Scientist: The target is the regulatory subunit of a cAMP-dependent protein kinase from Desulfobacteraceae, possibly just one domain of it.

Target sequence: MSQELELLKKNTIFSSLEPADLKHLGSLMEPFDVQEGETLANRGEEAARFFILASGTLLVAMDGGKALVMEHPGDFIAMEILSSKGKYTSTVKALEQGLVFAIQRNDFIALIQEDSPMADQIMYQWRIFLEDTAPFVEQEEATGFEYHY

Starting minibinder: MKVIFELKDGELTIDIDRETGKMTVTFEGDNPNIEVYKESDSKAKEQIFYVGNKKVEYRLINGRKYFDVEDYKPEKQ

Folding the sequences together gives this model.
């Protein structure tokens, strides 16, 4: 089993996908090493990539002095960093040397818009994930941000 | 692990020792320049730290560490 598939199976959004669908999603994952202090995404810039953590630790610094730590292999960093206008709402920075996989945003969006059993399963699991984490994220309503994918 | 907030009036650092769970919270500001060390068990589900003119809230939600930093002005002396 490749590293990409192993990571996808650790993430509850993707872990229930059929083997062929996991292979398809895995084919979109491109690895790169990160160094301590390296910035992966800047708040306010056009969002080109989402991330899956393989090793190391990422900080997601949100507006208003809020931050969260992504430190579990398989963590998928997408909803915490994307606005409805396709710009990053957070800055993502590596807190230590590690390995991440990048997925091009357009590839992922196209995948979940295919109106397929795979896309339906991903969107179903994604909504459950959002419900579990929404109390912390949804406290920032001053700007009227919405998550659209 | 070290979490750094670059704020308008200074830099706040939260240093977490993963082996012990100890958090060391430091603020280095321009004016006033106040440094405060506080120790806490980072495995607790909620903690609040007051460091210089900052209030730092830590929460553990679904296995993830969240931090919320805001200005804090104590009541008049």
């Amino acid at each position: 089993m490749s590293q990409e598939l192993e990571l996808l199976k650790k993430n509850t959004i993707f872990s229930s996908l059929e083997p062929a669908d996991l292979k398809h999603l895995g084919s979109l994952m491109e690895p790169f090493d990160v160094q301590e202090g390296e910035t992966l995404a800047n708040r306010g810039e056009e969002a080109a990539r989402f991330f899956i953590l393989a090793s190391g630790t990422l900080l997601v610094a949100m507006d208003g002095g809020k931050a969260l730590v992504m430190e579990h292999p398989g963590d998928f960093i997408a909803m915490e960093i994307l606005s409805s206008k396709g710009k990053y709402t957070s800055t993502v920075k590596a807190l230590e040397q590690g390995l991440v996989f990048a997925i091009q945003r357009n590839d992922f969006i196209a995948l979940i818009q295919e109106d397929s059993p795979m896309a339906d399963q991903i969107m179903y699991q994604w909504r459950i994930f959002l419900e579990d984490t929404a109390p912390f994220v949804e406290q920032e309503e001053a700007t009227g941000f919405e998550y659209h994918y | 692990m070290k979490v750094i907030f670059e704020l308008k009036d200074g830099e706040l650092t939260i240093d977490i020792d993963r082996e012990t769970g100890k958090m060391t919270v430091t603020f280095e500001g321009d004016n006033p320049n106040i440094e405060v060390y506080k120790e806490s068990d980072s495995k607790a589900k909620e903690q609040i730290f007051y460091v210089g003119n900052k209030k730092v809230e830590y929460r553990l939600i679904n296995g993830r560490k969240y931090f919320d930093v805001e200005d804090y002005k104590p009541e008049k002396q």

Colleague: Every statement about binding here rests on a prediction, with structures and outcomes alike computed rather than measured.

Scientist: What does K65Y+F67H do to the binder?

Colleague: Predicted affinity decreases sharply. Both positions lie on binder strand 7, which pairs with a target strand: K65 makes a backbone hydrogen bond with target V69, and F67 with target A67. K65 also forms a salt bridge with target E71, which tyrosine cannot do. The variant has no reliable pose, so the starting design stays as the template, our best so far.

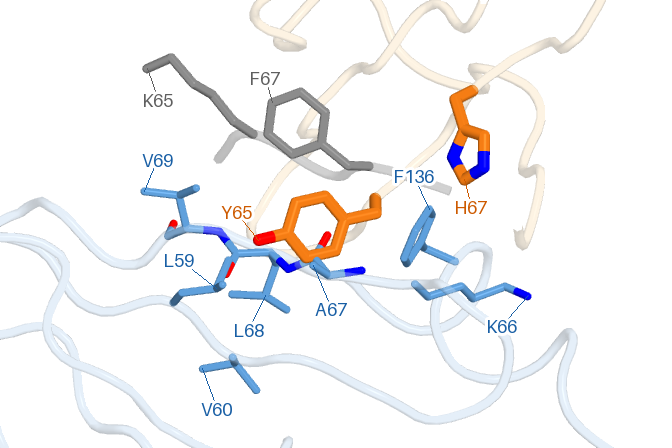
K65Y+F67H laid onto the earlier pose near target A67 and V69, with old side chains gray, new ones orange and target residues blue. Dashes in these pictures mark polar contacts in a single prediction; a bond that most other predictions lack is treated as absent in the text.

Scientist: And K65V+D68Q?

Colleague: Predicted binding is reduced. Binder V65 keeps the backbone bond and packing with target V69, and Q68 still rests against target K66. Both side chains are now neutral, though, and their salt bridges to target E71 and K66 disappear, along with two elsewhere. Lost charge pairing is a plausible cause.

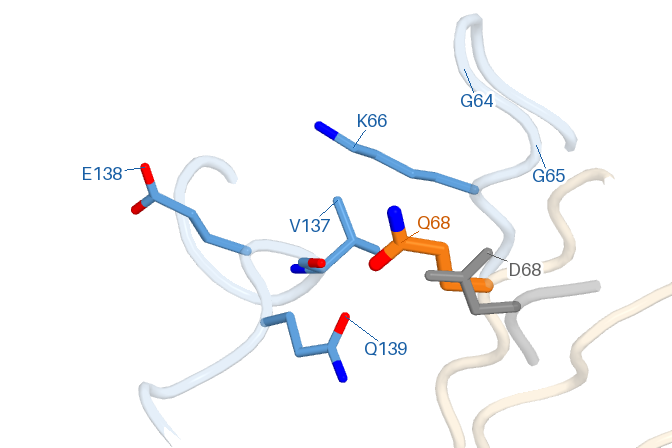
D68Q beside target G65 and K66.

Scientist: How does V3N+R18K fare?

Colleague: It is computed to be strongly unfavorable. In the template, V3 on strand 1 touches target L59, while R18, in a loop, hydrogen-bonds to target T57 and pairs with E71 and E96. Asparagine is a polar partner for leucine, and lysine offers fewer hydrogen bonds than arginine. Without a dependable pose, either could be responsible.

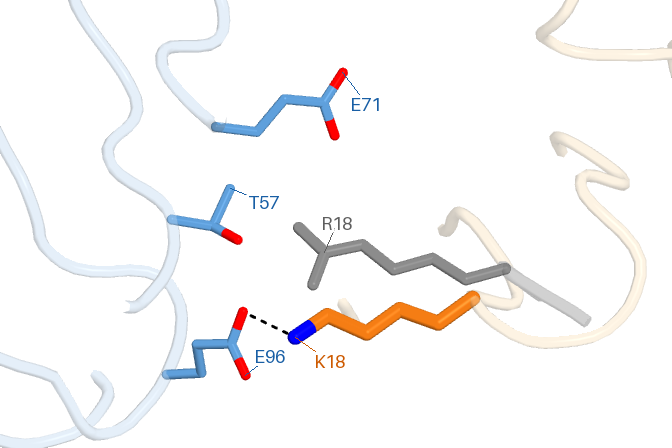
R18K near target T57, E71 and E96.

Scientist: What about M1A+F67P?

Colleague: Predicted affinity is far lower, and no convincing pose emerges. Alanine has little of the reach that lets binder M1 lie against target V69 and L95. Proline lacks a backbone NH, so it probably disrupts the strand pairing at target A67.

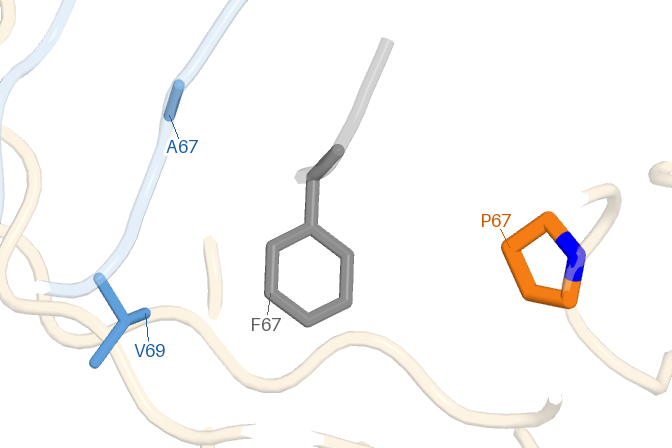
F67P overlaid on the earlier pose by target A67 and V69.

Scientist: Next is F67Q+V69D.

Colleague: That is predicted to diminish binding greatly. The template's F67 and V69 bond through their backbones to target A67 and G65. The variant's placement is uncertain, but two polar side chains, including an aspartate poorly suited to strands, may unsettle this edge.

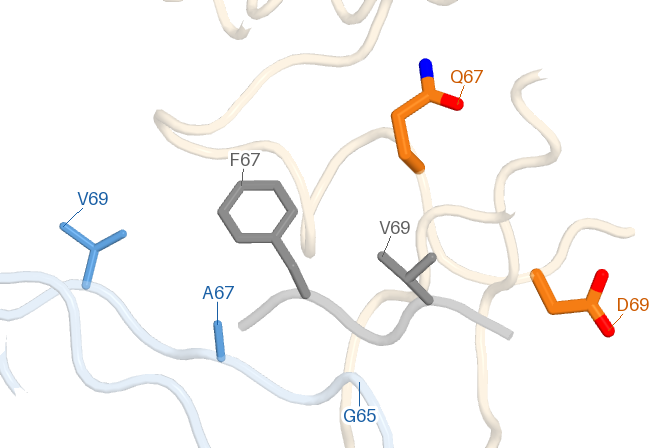
F67Q+V69D superimposed on the earlier pose near target G65, A67 and V69.

Scientist: What happens with K54Y+D68E?

Colleague: Predicted affinity increases, and this becomes the template. The contacts don't explain why. Position 54, on binder strand 6, has no steady target contact before or after. E68 still lies against target K66 but lacks the salt bridge D68 had, and binder R64 loses its contacts with target E80 and F129.

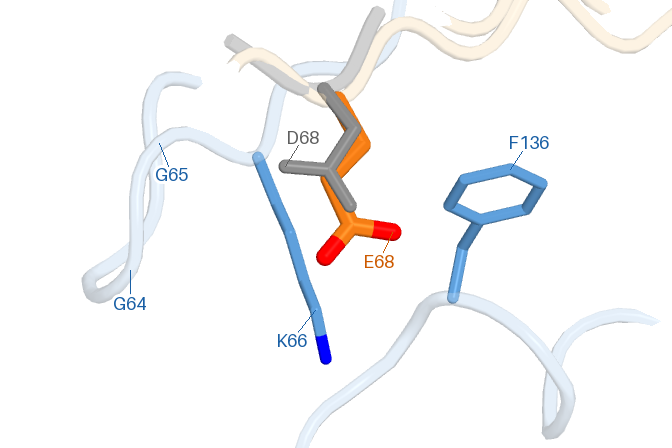
D68E next to target K66 and F136.

Scientist: From there, R18Q+R64Q?

Colleague: Predicted binding is heavily reduced, with no trustworthy pose. Besides R18's links to target E71 and E96, the template has R64, on strand 7, touching target M70 and pairing with D75. Neutral glutamines can replace none of those salt bridges, and removing both charges may be too much for this acidic surface.

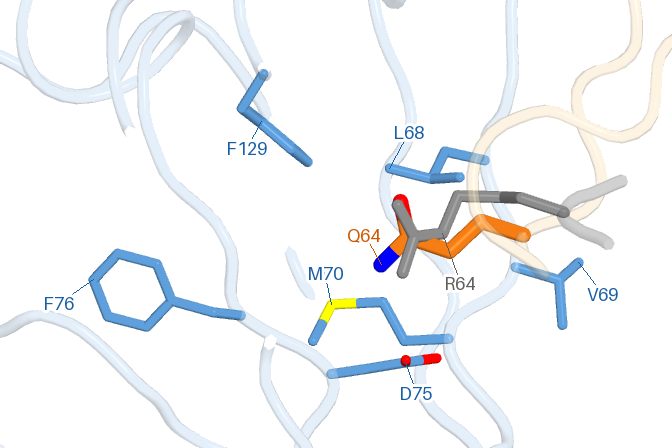
R64Q near target M70, D75 and F129.

Scientist: And V3I+E68Q?

Colleague: Predicted binding is essentially unchanged, so the template stays. Binder I3 meets target L59 as valine did. Q68 keeps target K66 and adds F136, while two packing contacts fade elsewhere. Position 68 seems not to need a negative charge, which points toward K65V in the earlier K65V+D68Q step.

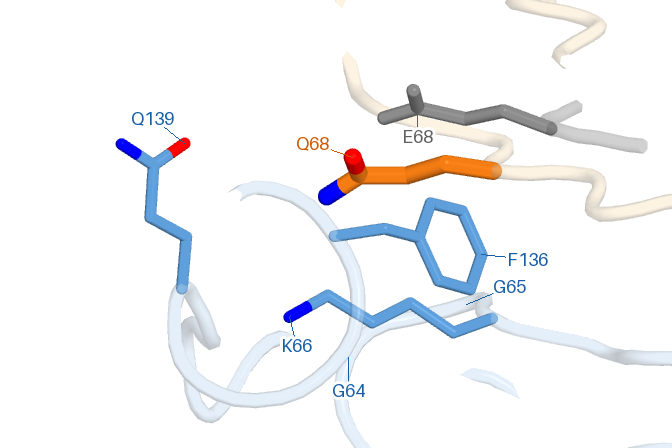
E68Q beside target K66 and F136.

Scientist: What does I34E+V69I give?

Colleague: It is computed to be favorable, and both substitutions carry forward. Binder I69 keeps the backbone bond to target G65, and the larger side chain now reaches target F145. Binder N62 also gains a hydrogen bond to target D132. Position 34, on strand 4, has no steady target contact either way, so the added nonpolar packing is a likely contributor, though it isn't tested alone.

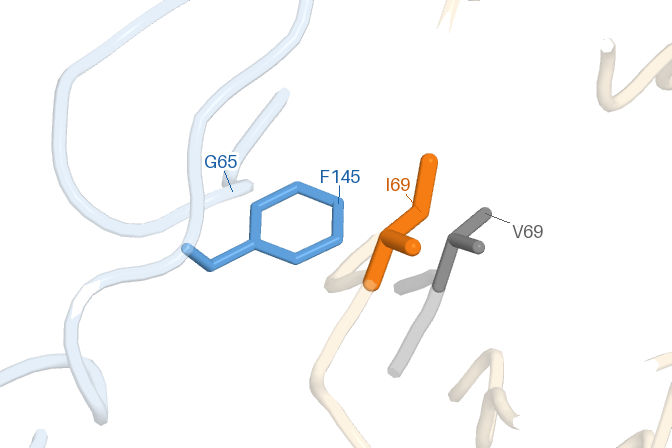
V69I with target G65 and F145.

Scientist: How about V3W+R64I?

Colleague: Predicted affinity is lower. Yet binder W3 extends from target L59 to V69 and L95, I64 adds target F129 to its contact with L68, and G63 gains a hydrogen bond to target H72. Those gains don't account for the result. Perhaps tryptophan is too bulky, or the positive charge near target D75 is missed.

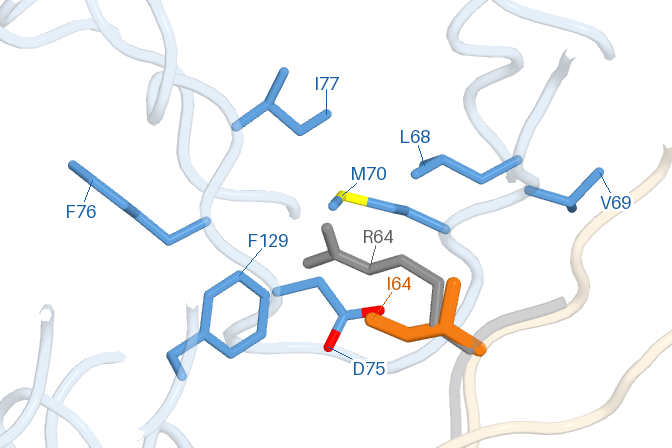
R64I among target L68, D75 and F129.

Scientist: Then K65E+D71E?

Colleague: This pair is predicted to diminish binding. Binder E65 retains its hold on target V69, but now puts a negative charge beside target E71, so repulsion probably replaces attraction. Binder position 71, on strand 7, loses its faint touch on target F145. R18 also lets go of target T57 and E96, and N62 of target D132.

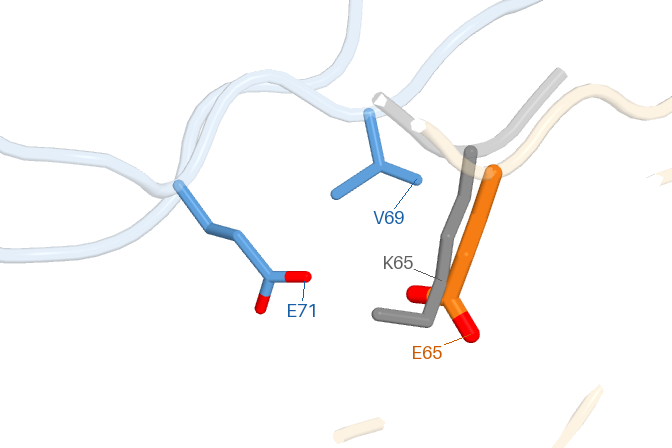
K65E by target V69 and E71.

Scientist: What comes of R18P+I69V?

Colleague: Predicted affinity decreases. Binder P18 makes none of arginine's polar contacts and may strain the loop. Returning to valine at 69 preserves the backbone bond but gives up target F145, which fits the idea that isoleucine's extra reach is useful.

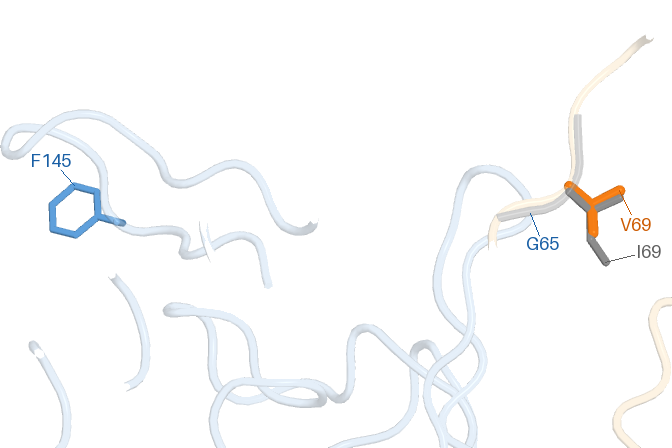
I69V with target G65 and F145.

Scientist: And F5Y+F67Q?

Colleague: Predicted binding is much reduced. Binder F5, on strand 1, sits against target A67 and Y147, whereas Y5 only grazes L59 and A67. Q67 keeps its backbone bond. Both substitutions bring polar groups to a largely nonpolar patch, which may be costly.

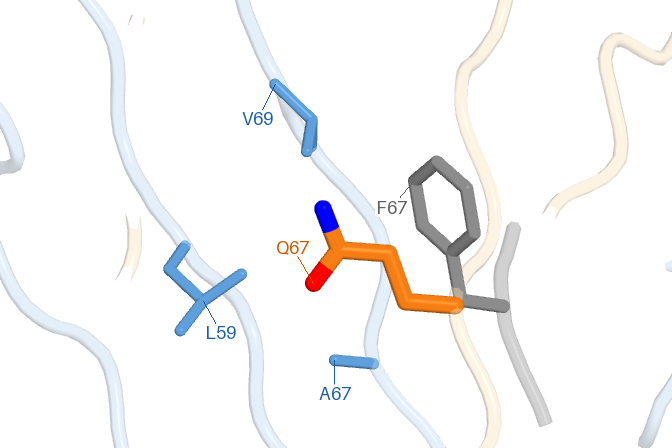
F67Q near target L59, A67 and V69.

Scientist: What about K65G+E68Y?

Colleague: It is computed to be very unfavorable, and the pose is unresolved. Glycine removes the side chain that contacts target V69 and E71, and tends to loosen a strand. Tyrosine brings a large ring to where binder E68 meets target K66. Their effects can't be separated.

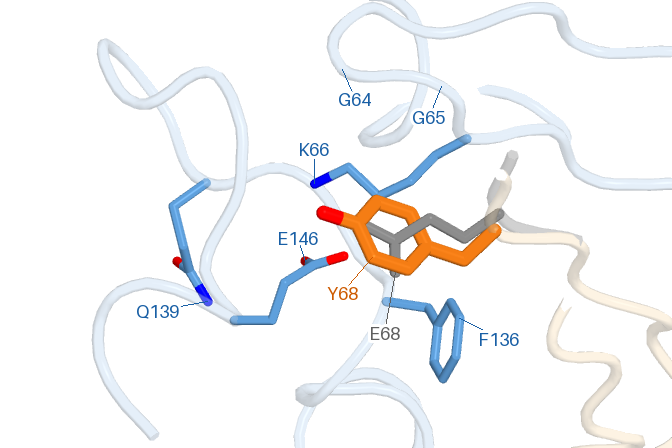
E68Y near target K66 and F136.

Scientist: How does V3M+F67M do?

Colleague: It is predicted to boost binding and becomes the template. Binder M3 maintains the contact with target L59. M67 keeps the backbone bond to target A67 and also nestles against A67 and L68, which F67 did not. A flexible nonpolar chain may fit here better than a rigid ring, though M3 could share the credit.

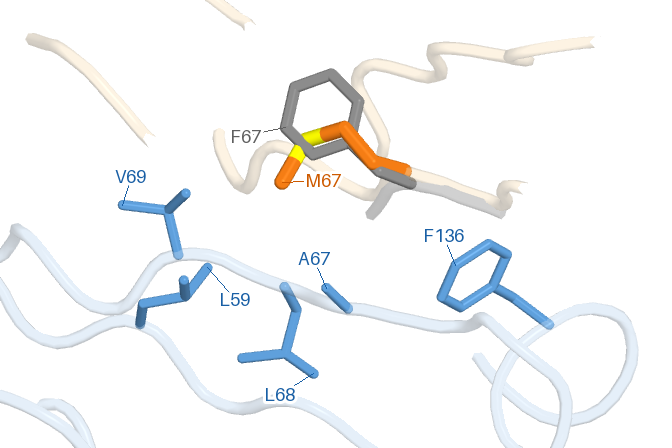
F67M among target L59, A67 and L68.

Scientist: And R18L+G63S?

Colleague: Predicted affinity holds about level, so neither is kept. Binder L18 gives up the links to target T57, E71 and E96, while S63, in a loop, only brushes target E71 and H72. Unless serine compensates, R18 matters less than its contacts suggest, and the earlier losses involving it may owe more to the accompanying substitutions.

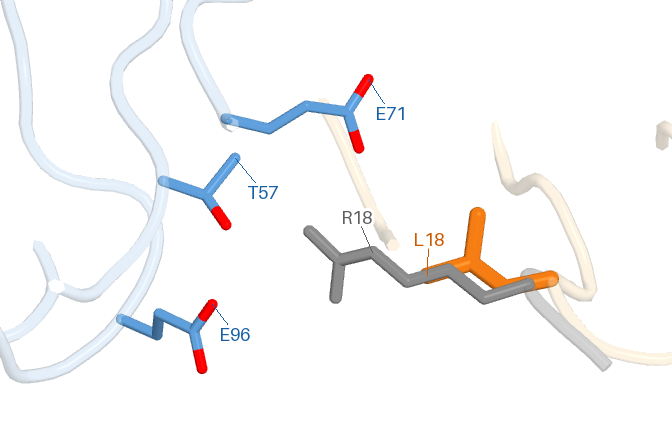
R18L near target T57, E71 and E96.

Scientist: Which design is best overall?

Colleague: The one carrying V3M+I34E+K54Y+F67M+D68E+V69I. Its predicted affinity is far higher than at the start, and its modelled interface is confident.

Final sequence: MKMIFELKDGELTIDIDRETGKMTVTFEGDNPNEEVYKESDSKAKEQIFYVGNYKVEYRLINGRKYMEIEDYKPEKQ

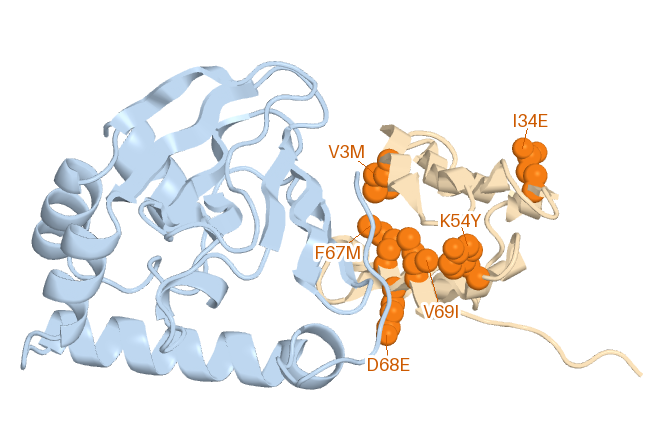
The final complex, with the target pale blue, the binder pale orange and side chains that differ from the start as orange spheres.

Scientist: So what does this target want from a binder?

Colleague: The predictions favor strand pairing, with binder positions 65, 67 and 69 bonded through the backbone to target V69, A67 and G65. They favor lysine at 65 for target E71, methionine at 67 against target A67 and L68, and isoleucine at 69 for target F145. In the final model, binder Y54 and D71 also meet F145, Y66 lies on target L68 and F136, and R64 pairs with target D75 and is best kept.

On strand 1, they favor nonpolar side chains: M1 at target V69 and L95, a medium-sized residue at 3 against target L59, and F5 by target A67 and Y147. Binder position 68 appears to accept glutamate or glutamine, and 18 may tolerate leucine.

The choices to avoid, all seen only in paired substitutions, are polar residues at binder positions 3, 5, 67 and 69, proline or glycine in the pairing strand, and loss or reversal of the positive charge at 65. Extra contacts alone don't ensure higher predicted affinity.